Replacements in an antibody Fv modelled against a bacterial addiction module antitoxin

Target, the addiction module antitoxin: MYTLLAKPAVEKDLYSINPKDLPALNEKIKSLMTQPRQSHTEKLRGTDGYRLRVGKYRILYEIDDKSKTVTVCKVLHRKEAYR

Starting Fv, with heavy (HC) and light (LC) chains each numbered sequentially: VH: QVQLQESGPGLVAPSQSLSITCTVSGFSLSDYFFNWVRQPPGKGLEWLGMIYTSGSTNYNSALKSRLSISKDNSKSQVFLKMNSLHTDDTARYYCARLSGSIMDYWGQGTTVTVSS VL: DIVLTQSPASLSASVGETVTITCRASGNLLVIVAWYQQKQGKSPQLLVYYIDDLADGVPSRFSGSGSGTQYSLKINSLQPDDFGSYYCQHQGERSTFGGGTKLEIK

Here is the predicted structure of the unmutated complex.
Amino acid sequence: MYTLLAKPAVEKDLYSINPKDLPALNEKIKSLMTQPRQSHTEKLRGTDGYRLRVGKYRILYEIDDKSKTVTVCKVLHRKEAYR
Amino acid sequence: QVQLQESGPGLVAPSQSLSITCTVSGFSLSDYFFNWVRQPPGKGLEWLGMIYTSGSTNYNSALKSRLSISKDNSKSQVFLKMNSLHTDDTARYYCARLSGSIMDYWGQGTTVTVSS
Amino acid sequence: DIVLTQSPASLSASVGETVTITCRASGNLLVIVAWYQQKQGKSPQLLVYYIDDLADGVPSRFSGSGSGTQYSLKINSLQPDDFGSYYCQHQGERSTFGGGTKLEIK
């Protein structure tokens, strides 16, 4: 089981999220501890970063297999994730 | 059996430094993150900082200029150092193992009193 | 920087009553929310993690709930052994504790 961490910037990202969407986001983020690489996971080129889709949101995270750590870096609305 | 035990100086004068050692057993130090947490008498819990398996650290932003956390995997020890002590630093100091983003095992804590 | 505000700061209740302790965050939190119990003179012990998961050996009369900025710990059918202090906590790369709730049993 991986240790789940979140960067401080994620606190600000969550401020604008509709509270109705938080349960689904939390369930998917929690699943990263047992399945850090899922069928909807995209590895970002040139980085240790990954992107996971949850409805209209994107979860950006990093995986460190040596330390067994998943770090959530950003949570973006789909429109903002293309910037 | 998983055990964590803090050992510290007890009484320290203001402006001096505090060093606390957390000795662990029953598991490999190199496999876990660790939190340091303190509790002033009659008050709540305050997070001080965290050390990663890699040895990287994150600190409480209000205290980070005075804090240093390190470890020695071969000795099964995690260290906390705090400089420039004030009487407000009087507290019970705990180390806690972090697994799955939770503090599943805590030491019994060691009391440090900062007094003239 | 997240601030966690617990209420009430102290609470007296009788054995068999149901109590609820609340934790309000200054911003929305992820799933990494925990509750700890601390009996007088002892180290804190994990009760609830990931908002609503019970730690091993914790009775089912304890339950966690919440999302966004509002979280609660509920204790059904209060027992004498439940007296002590309770803390909510959020863990990320940095961690924050609530101010604590002291539960006194009549």
């Amino acid at each position: 089981m991986y240790t789940l961490l979140a960067k401080p910037a994620v606190e600000k990202d969550l401020y604008s999220i509709n509270p109705k969407d938080l349960p689904a986001l939390n369930e998917k983020i929690k699943s990263l501890m047992t399945q850090p690489r899922q069928s909807h996971t995209e590895k970002l080129r040139g980085t240790d970063g990954y992107r996971l889709r949850v409805g209209k949101y994107r979860i950006l995270y990093e995986i460190d297999d040596k330390s067994k750590t998943v770090t959530v870096c950003k949570v973006l609305h789909r429109k903002e994730a293309y910037r | 059996q998983v055990q964590l035990q803090e050992s510290g100086p007890g009484l320290v004068a203001p402006s001096q430094s505090l060093s606390i050692t957390c000795t662990v057993s029953g598991f490999s130090l190199s496999d876990y993150f660790f939190n340091w947490v303190r509790q002033p008498p009659g008050k709540g819990l305050e997070w001080l900082g965290m050390i990663y398996t890699s040895g990287s650290t994150n600190y409480n932003s209000a205290l980070k200029s005075r804090l240093s956390i390190s470890k020695d995997n071969s000795k099964s020890q995690v260290f906390l150092k705090m400089n420039s002590l004030h009487t407000d630093d009087t507290a019970r100091y705990y180390c806690a193992r972090l697994s799955g983003s939770i503090m599943d095992y805590w030491g019994q804590g060691t009391t440090v009193t900062v007094s003239s | 920087d997240i601030v966690l505000t617990q209420s009430p700061a102290s609470l007296s209740a009788s054995v068999g009553e149901t109590v609820t302790i609340t934790c309000r965050a200054s911003g929305n939190l992820l799933v990494i929310v925990a509750w700890y119990q601390q009996k007088q003179g002892k180290s804190p012990q994990l009760l609830v993690y990931y908002i609503d998961d019970l730690a091993d050996g914790v009775p089912s009369r304890f339950s966690g709930s919440g999302s966004g900025t509002q979280y609660s710990l509920k204790i059904n059918s209060l027992q004498p052994d439940d007296f002590g202090s309770y803390y909510c906590q959020h863990q990320g790369e940095r961690s924050t504790f609530g101010g604590g709730t002291k539960l006194e049993i009549k």

All structures and outcomes here are computed predictions, not measurements.

Trial 1. For the LC Asp53→Arg variant, the interface is predicted to bind about as well as the starting one. In CDR-L2, Asp53 forms a salt bridge with target Lys30, whereas arginine puts a like charge beside it. Elsewhere, LC Glu93 gains contact with target Leu5, and LC Arg94 with target Pro8. Either the salt bridge contributes little or these gains offset its loss. The starting design remains the running best.

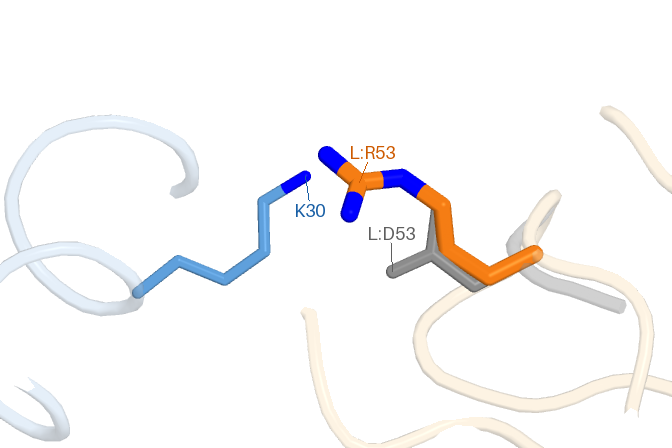
LC Asp53→Arg beside target Lys30, with the old side chain in gray, the new one in orange and the target in blue. Dashes in these pictures mark polar contacts in a single prediction; the text follows the consensus of the predictions, so the two can differ.

Trial 2. With HC Leu98→Gln/LC Leu30→Val, the modelled interaction is undermined. HC Leu98, in CDR-H3, only grazes target Thr3, but LC Leu30, in CDR-L1, rests against target Val10, Leu14 and Ile29. The shorter valine may fill this hydrophobic patch less well. However, the variant has no reliable pose, and the two effects cannot be separated. Neither replacement is kept.

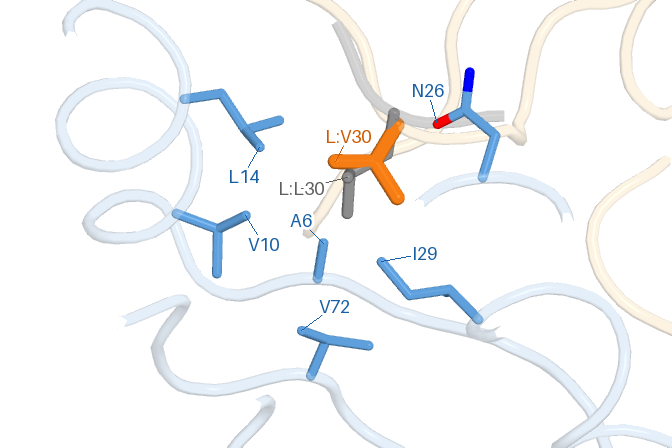
LC Leu30→Val among target Val10, Leu14, Ile29 and their neighbours.

Trial 3. HC Phe33→Ala is predicted to bind worse. The CDR-H1 ring lies against target Leu5 and Thr69, both on strands, and the alanine variant cannot be placed with confidence. A methyl group is probably too small to reach this surface. Phe33 stays.

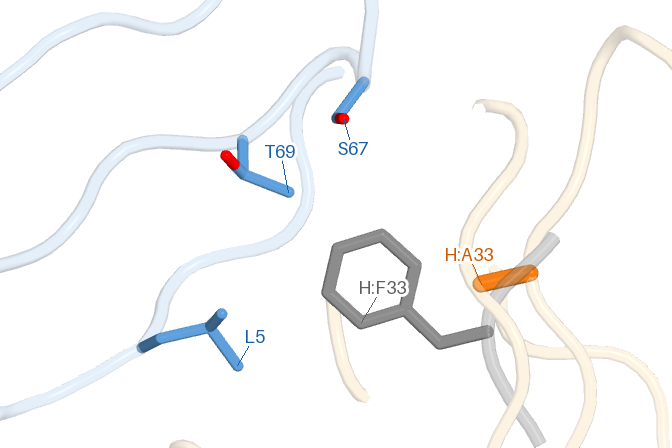
HC Phe33→Ala near target Leu5, Ser67 and Thr69.

Trial 4. For the LC Gly92→Thr variant, the interface is predicted to bind better. Glycine at this CDR-L3 position scarcely meets target Leu5 and Ala6, while threonine packs against target Ala6 and Glu11, apparently filling unused space. Nearby, LC Glu93 gains a salt bridge to target Lys7, LC His90 reaches target Glu11, and LC Ile32 reaches target Leu5, although LC Leu30 loses target Ile29. Some of the benefit may therefore come through the neighbours. This variant becomes the running best.

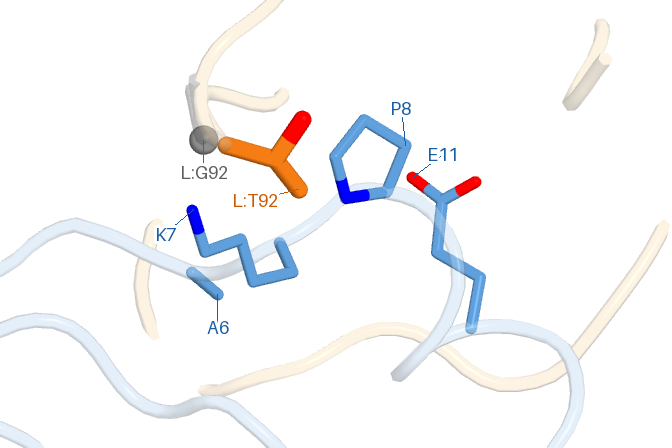
LC Gly92→Thr with target Ala6, Lys7, Pro8 and Glu11.

Trial 5. With LC Leu29→Glu/LC Tyr50→Asp, the computed interaction is severely undermined. Leu29, in CDR-L1, lightly brushes target Leu14 and Asn26, and Tyr50, in CDR-L2, covers target Lys30 and Met33. No dependable pose emerges. Loss of the ring and a charge in place of the nonpolar leucine are both plausible causes, and the pair is discarded.

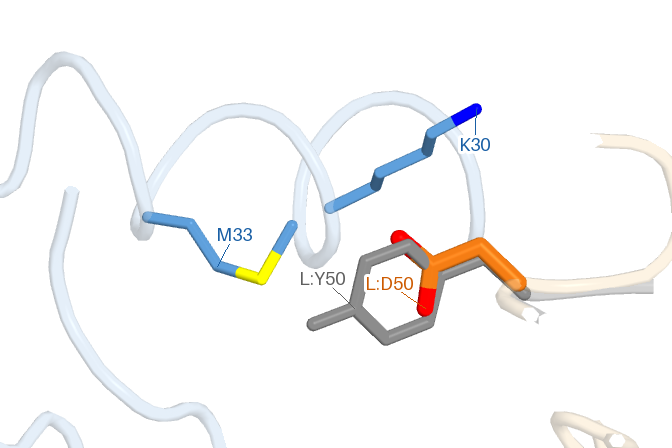
LC Tyr50→Asp near target Lys30 and Met33, with the variant laid onto the earlier design's pose.

Trial 6. HC Ser101→Ala/LC Leu30→Ile is expected to bind worse. Ser101, in CDR-H3, hydrogen-bonds to the backbone of target Leu4; alanine lacks the hydroxyl and makes only glancing contact with target Thr3 and Leu4. LC Ile30 keeps target Leu14 and trades target Val10 for Ala6, Ile29 and Val72. The lost hydrogen bond or the altered branching could be responsible. The running best is unchanged.

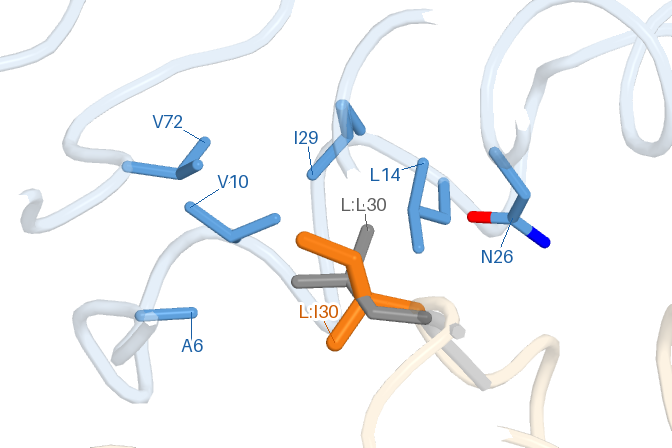
LC Leu30→Ile among target Ala6, Val10, Leu14, Ile29 and Val72.

Trial 7. For the HC Ser101→Arg/LC Leu29→Asn variant, the interface is predicted to bind far worse, and its pose is uncertain. A long, charged side chain replaces the small hydroxyl that meets the backbone of target Leu4, and may not fit there. LC Leu29 has little contact with target Leu14 and Asn26, but might support its own loop. Neither explanation is tested alone, and both replacements are dropped.

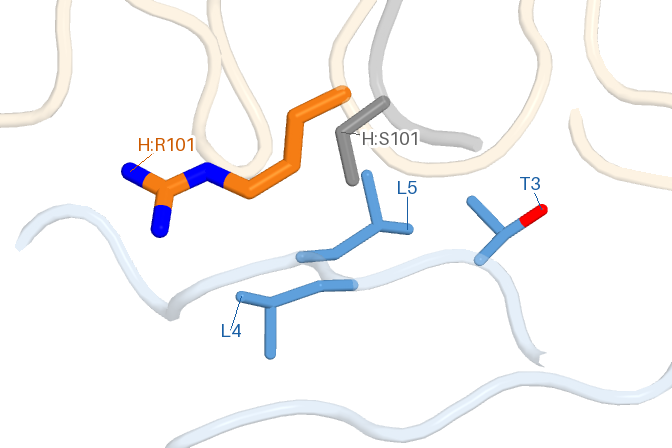
HC Ser101→Arg near target Thr3, Leu4 and Leu5, with the variant laid onto the earlier design's pose.

Trial 8. With HC Gly100→Ala/LC Tyr50→Phe, the predicted interaction is reinforced. HC Gly100, in CDR-H3, makes a backbone hydrogen bond to target Thr3, whereas alanine in this model just skims target Met1, Tyr2, Thr3 and Met33. LC Phe50 covers target Lys30 and Met33 as tyrosine does. The contacts do not explain the gain, though alanine could stiffen the loop and phenylalanine suits nonpolar packing. Both replacements enter the running best.

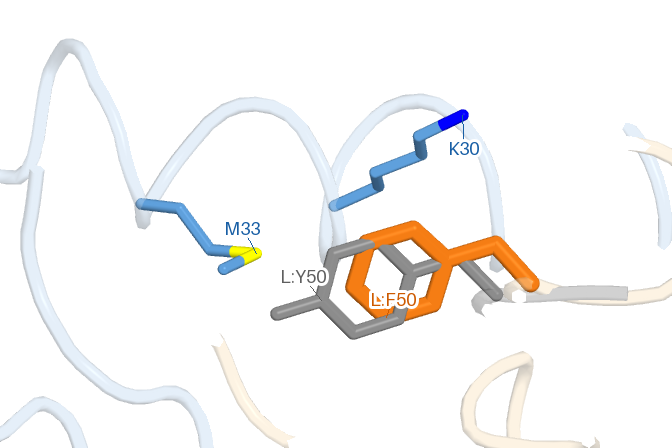
LC Tyr50→Phe against target Lys30 and Met33.

Trial 9. LC Phe50→Tyr/LC Thr92→Val is computed to bind worse. Tyr50 retains target Lys30 and Met33 and adds Met1, while Val92, like threonine, contacts target Ala6. HC Phe33 gains target Thr3, and LC Leu29 gains a backbone hydrogen bond to target Asn26. However, LC Glu93 loses its backbone hydrogen bond with target Ala6 and both its packing and salt bridge with target Lys7, which may outweigh the gains. The pair is not retained.

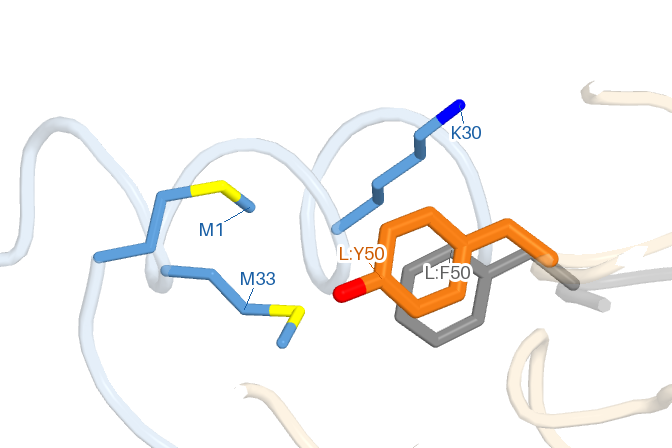
LC Phe50→Tyr with target Met1, Lys30 and Met33.

Trial 10. For the LC Thr92→Val variant, the interface is predicted to bind worse, so this replacement suffices for a decline without the tyrosine of trial 9. Both side chains pack against target Ala6, and LC Glu93 even gains packing there, so the contacts leave the loss unexplained. Because valine has nearly the shape of threonine, the hydroxyl probably matters, perhaps by suiting the polar surroundings near target Glu11. Thr92 stays.

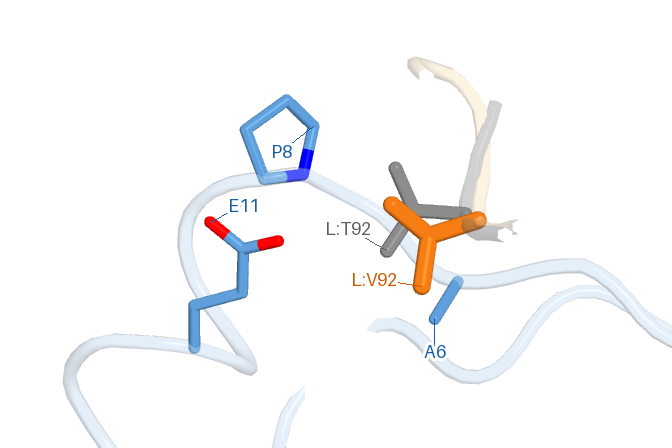
LC Thr92→Val near target Ala6, Pro8 and Glu11.

Trial 11. With HC Ser101→Glu, the modelled interaction is severely undermined. The serine hydrogen bond to the backbone of target Leu4 gives way to a complex with no trustworthy pose. Taken with the alanine and arginine variants, this single replacement suggests that the site needs a side chain both small and able to hydrogen-bond. Ser101 is kept.

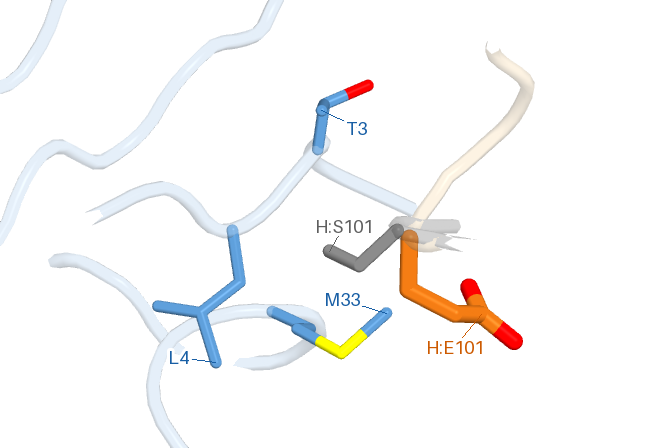
HC Ser101→Glu near target Thr3, Leu4 and Met33.

Trial 12. LC Asp53→Glu makes no appreciable difference to predicted binding. The longer acid preserves the salt bridge with target Lys30. Since arginine is also tolerated in trial 1, this position appears to be permissive in both length and charge. The running best keeps Asp53.

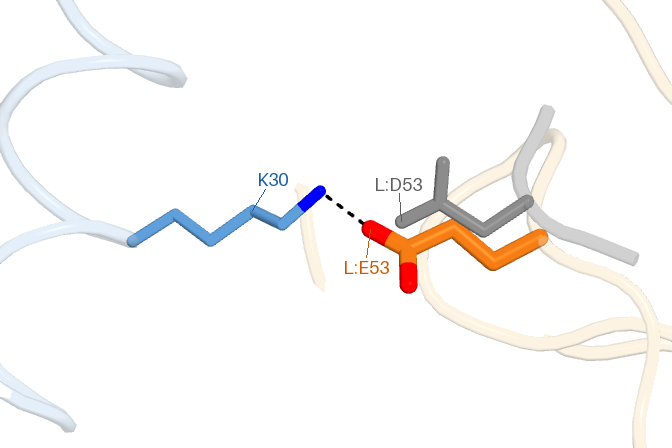
LC Asp53→Glu beside target Lys30.

Trial 13. For the HC Phe33→His/HC Tyr52→Leu variant, the interface is predicted to bind better. His33 still lies against target Leu5 and now hydrogen-bonds to target Thr69, which phenylalanine only packs against. In CDR-H2, Leu52 gives up most of the tyrosine's contact with target Leu5, while LC Glu93 gains target Pro8. A polar ring plausibly suits adjacent leucine and threonine side chains, but neither replacement can be credited alone. Both join the running best.

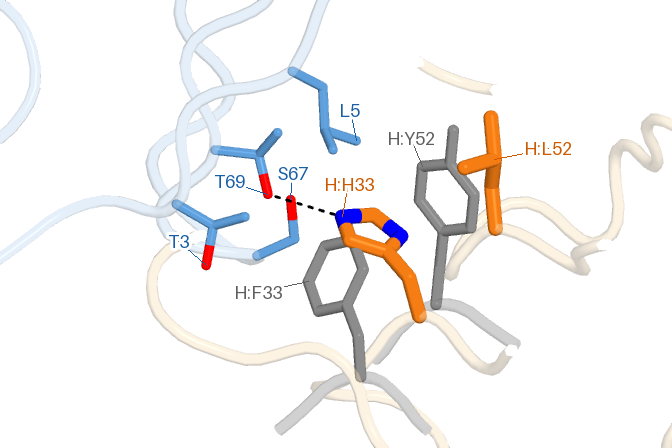
HC Phe33→His/HC Tyr52→Leu with target Thr3, Leu5, Ser67 and Thr69.

Trial 14. With LC Leu30→Ile/LC Phe50→Glu, the computed interaction is undermined. Ile30 shifts from target Val10 and Leu14 to Ile29 and Val72. Glu50 keeps contact with target Lys30 and Met33 and forms a salt bridge to the lysine, as does LC Asp52. HC Leu98 gains target Thr3, but LC Thr92 loses target Glu11. The added salt bridges apparently fail to compensate for the lost ring, the shifted packing or both. Neither replacement is carried forward.

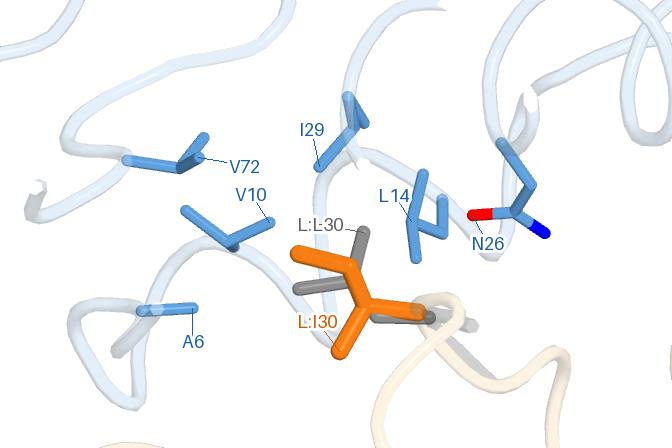
LC Leu30→Ile among target Val10, Leu14, Ile29 and Val72.

Trial 15. LC Glu93→Asp is predicted to bind far worse. In CDR-L3, Glu93 extends along target Leu5, Ala6, Lys7 and Pro8, with a backbone-to-backbone hydrogen bond to Ala6 and a salt bridge to Lys7. Aspartate keeps only the hydrogen bond and packing at Ala6. HC His33 also loses target Leu5, and LC Arg94 loses target Pro8. As the charge is unchanged, the missing methylene seems to deny the side chain the reach it needs. Glu93 stays.

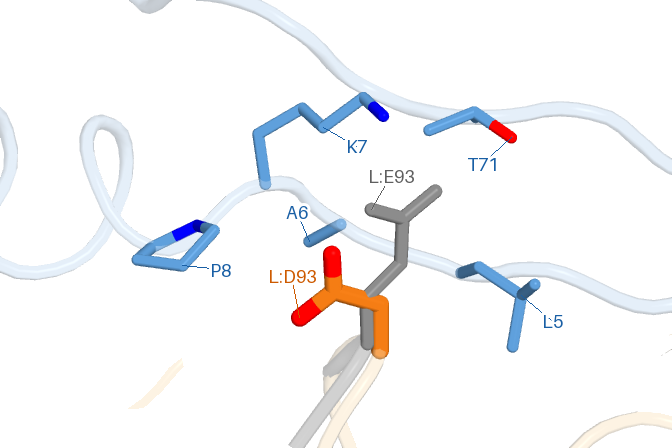
LC Glu93→Asp along target Leu5, Ala6, Lys7 and Pro8.

Trial 16. For the HC Ser101→Ala/LC Val31→Met variant, the interface is expected to bind worse. In CDR-L1, Met31 preserves valine's backbone hydrogen bond to target Asn26 and its packing on target Asn26 and Lys30, and adds target Leu4 and Ile29. HC Ala101 again forfeits the hydrogen bond to the backbone of target Leu4. That loss, shared with trial 6, is the likelier cause, though methionine is not tested alone. The running best is unchanged.

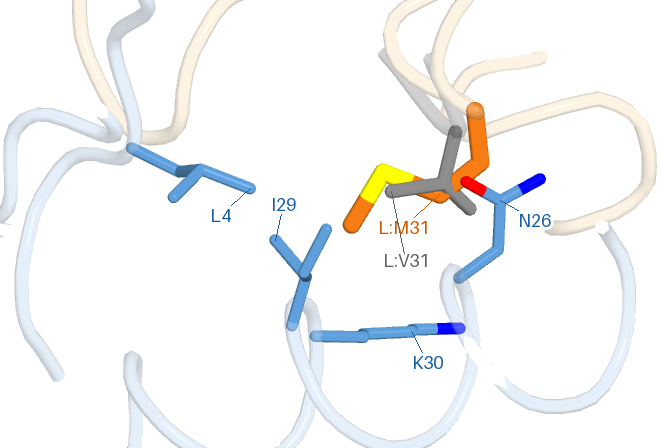
LC Val31→Met with target Leu4, Asn26, Ile29 and Lys30.

Trial 17. With LC Leu30→Pro/LC Phe50→Tyr, the predicted interaction is severely undermined. Pro30 keeps target Leu14 but loses Val10, and LC Glu93 loses target Pro8. Tyr50 contacts target Lys30 and Met33 just as phenylalanine does. Proline, which has less reach and constrains the backbone, is the stronger suspect, although the tyrosine may contribute. Both are dropped.

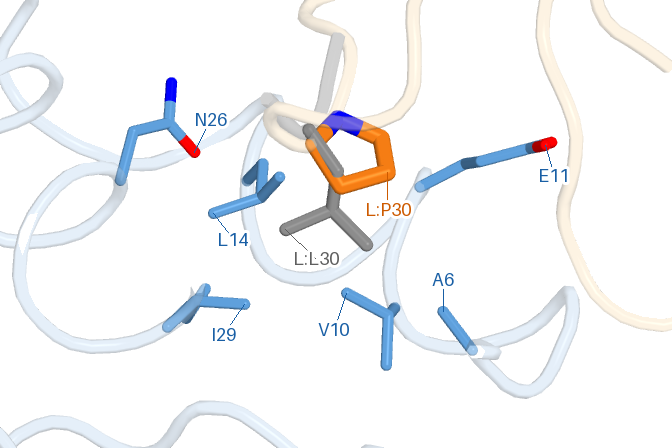
LC Leu30→Pro near target Val10, Leu14 and their neighbours.

The best design overall is that of trial 13, which has a confidently modelled interface and is predicted to bind far better than the start. It carries HC Phe33→His/HC Tyr52→Leu/HC Gly100→Ala/LC Tyr50→Phe/LC Gly92→Thr.

Final sequence: VH: QVQLQESGPGLVAPSQSLSITCTVSGFSLSDYHFNWVRQPPGKGLEWLGMILTSGSTNYNSALKSRLSISKDNSKSQVFLKMNSLHTDDTARYYCARLSASIMDYWGQGTTVTVSS VL: DIVLTQSPASLSASVGETVTITCRASGNLLVIVAWYQQKQGKSPQLLVYFIDDLADGVPSRFSGSGSGTQYSLKINSLQPDDFGSYYCQHQTERSTFGGGTKLEIK

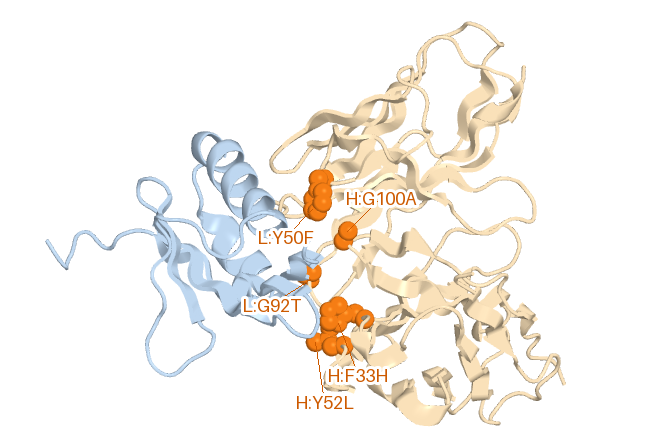
The whole final complex, with the target in pale blue, the binder in pale orange and the side chains that differ from the start as orange spheres.

The predictions favor a binder that follows the target from Thr3 to Glu11 with hydrogen bonds and side chains of the proper reach. HC Ala100 bonds through its backbone to target Thr3 in the final model, and the small hydroxyl of HC Ser101 meets the backbone of target Leu4. HC 33 suits a ring that covers target Leu5, with histidine also bonding to target Thr69. LC 92 favors threonine against target Ala6 and Glu11, and LC 93 needs the full length of glutamate to span target Leu5 to Pro8 and pair with Lys7.

On the target's helices, the predictions favor nonpolar packing: LC Leu30 on target Val10 and Leu14, LC Val31 on target Asn26 and Lys30, and an aromatic ring at LC 50 over target Lys30 and Met33. Extra charge pairing with that lysine brings no evident benefit, and LC 53 tolerates either charge. The clearest replacements to avoid are alanine at HC 33, glutamate at HC 101, valine at LC 92 and aspartate at LC 93. Other replacements of HC Ser101, replacements of LC Leu30, polar residues at LC 29 and acids at LC 50 are also disfavored, though only on evidence from paired changes.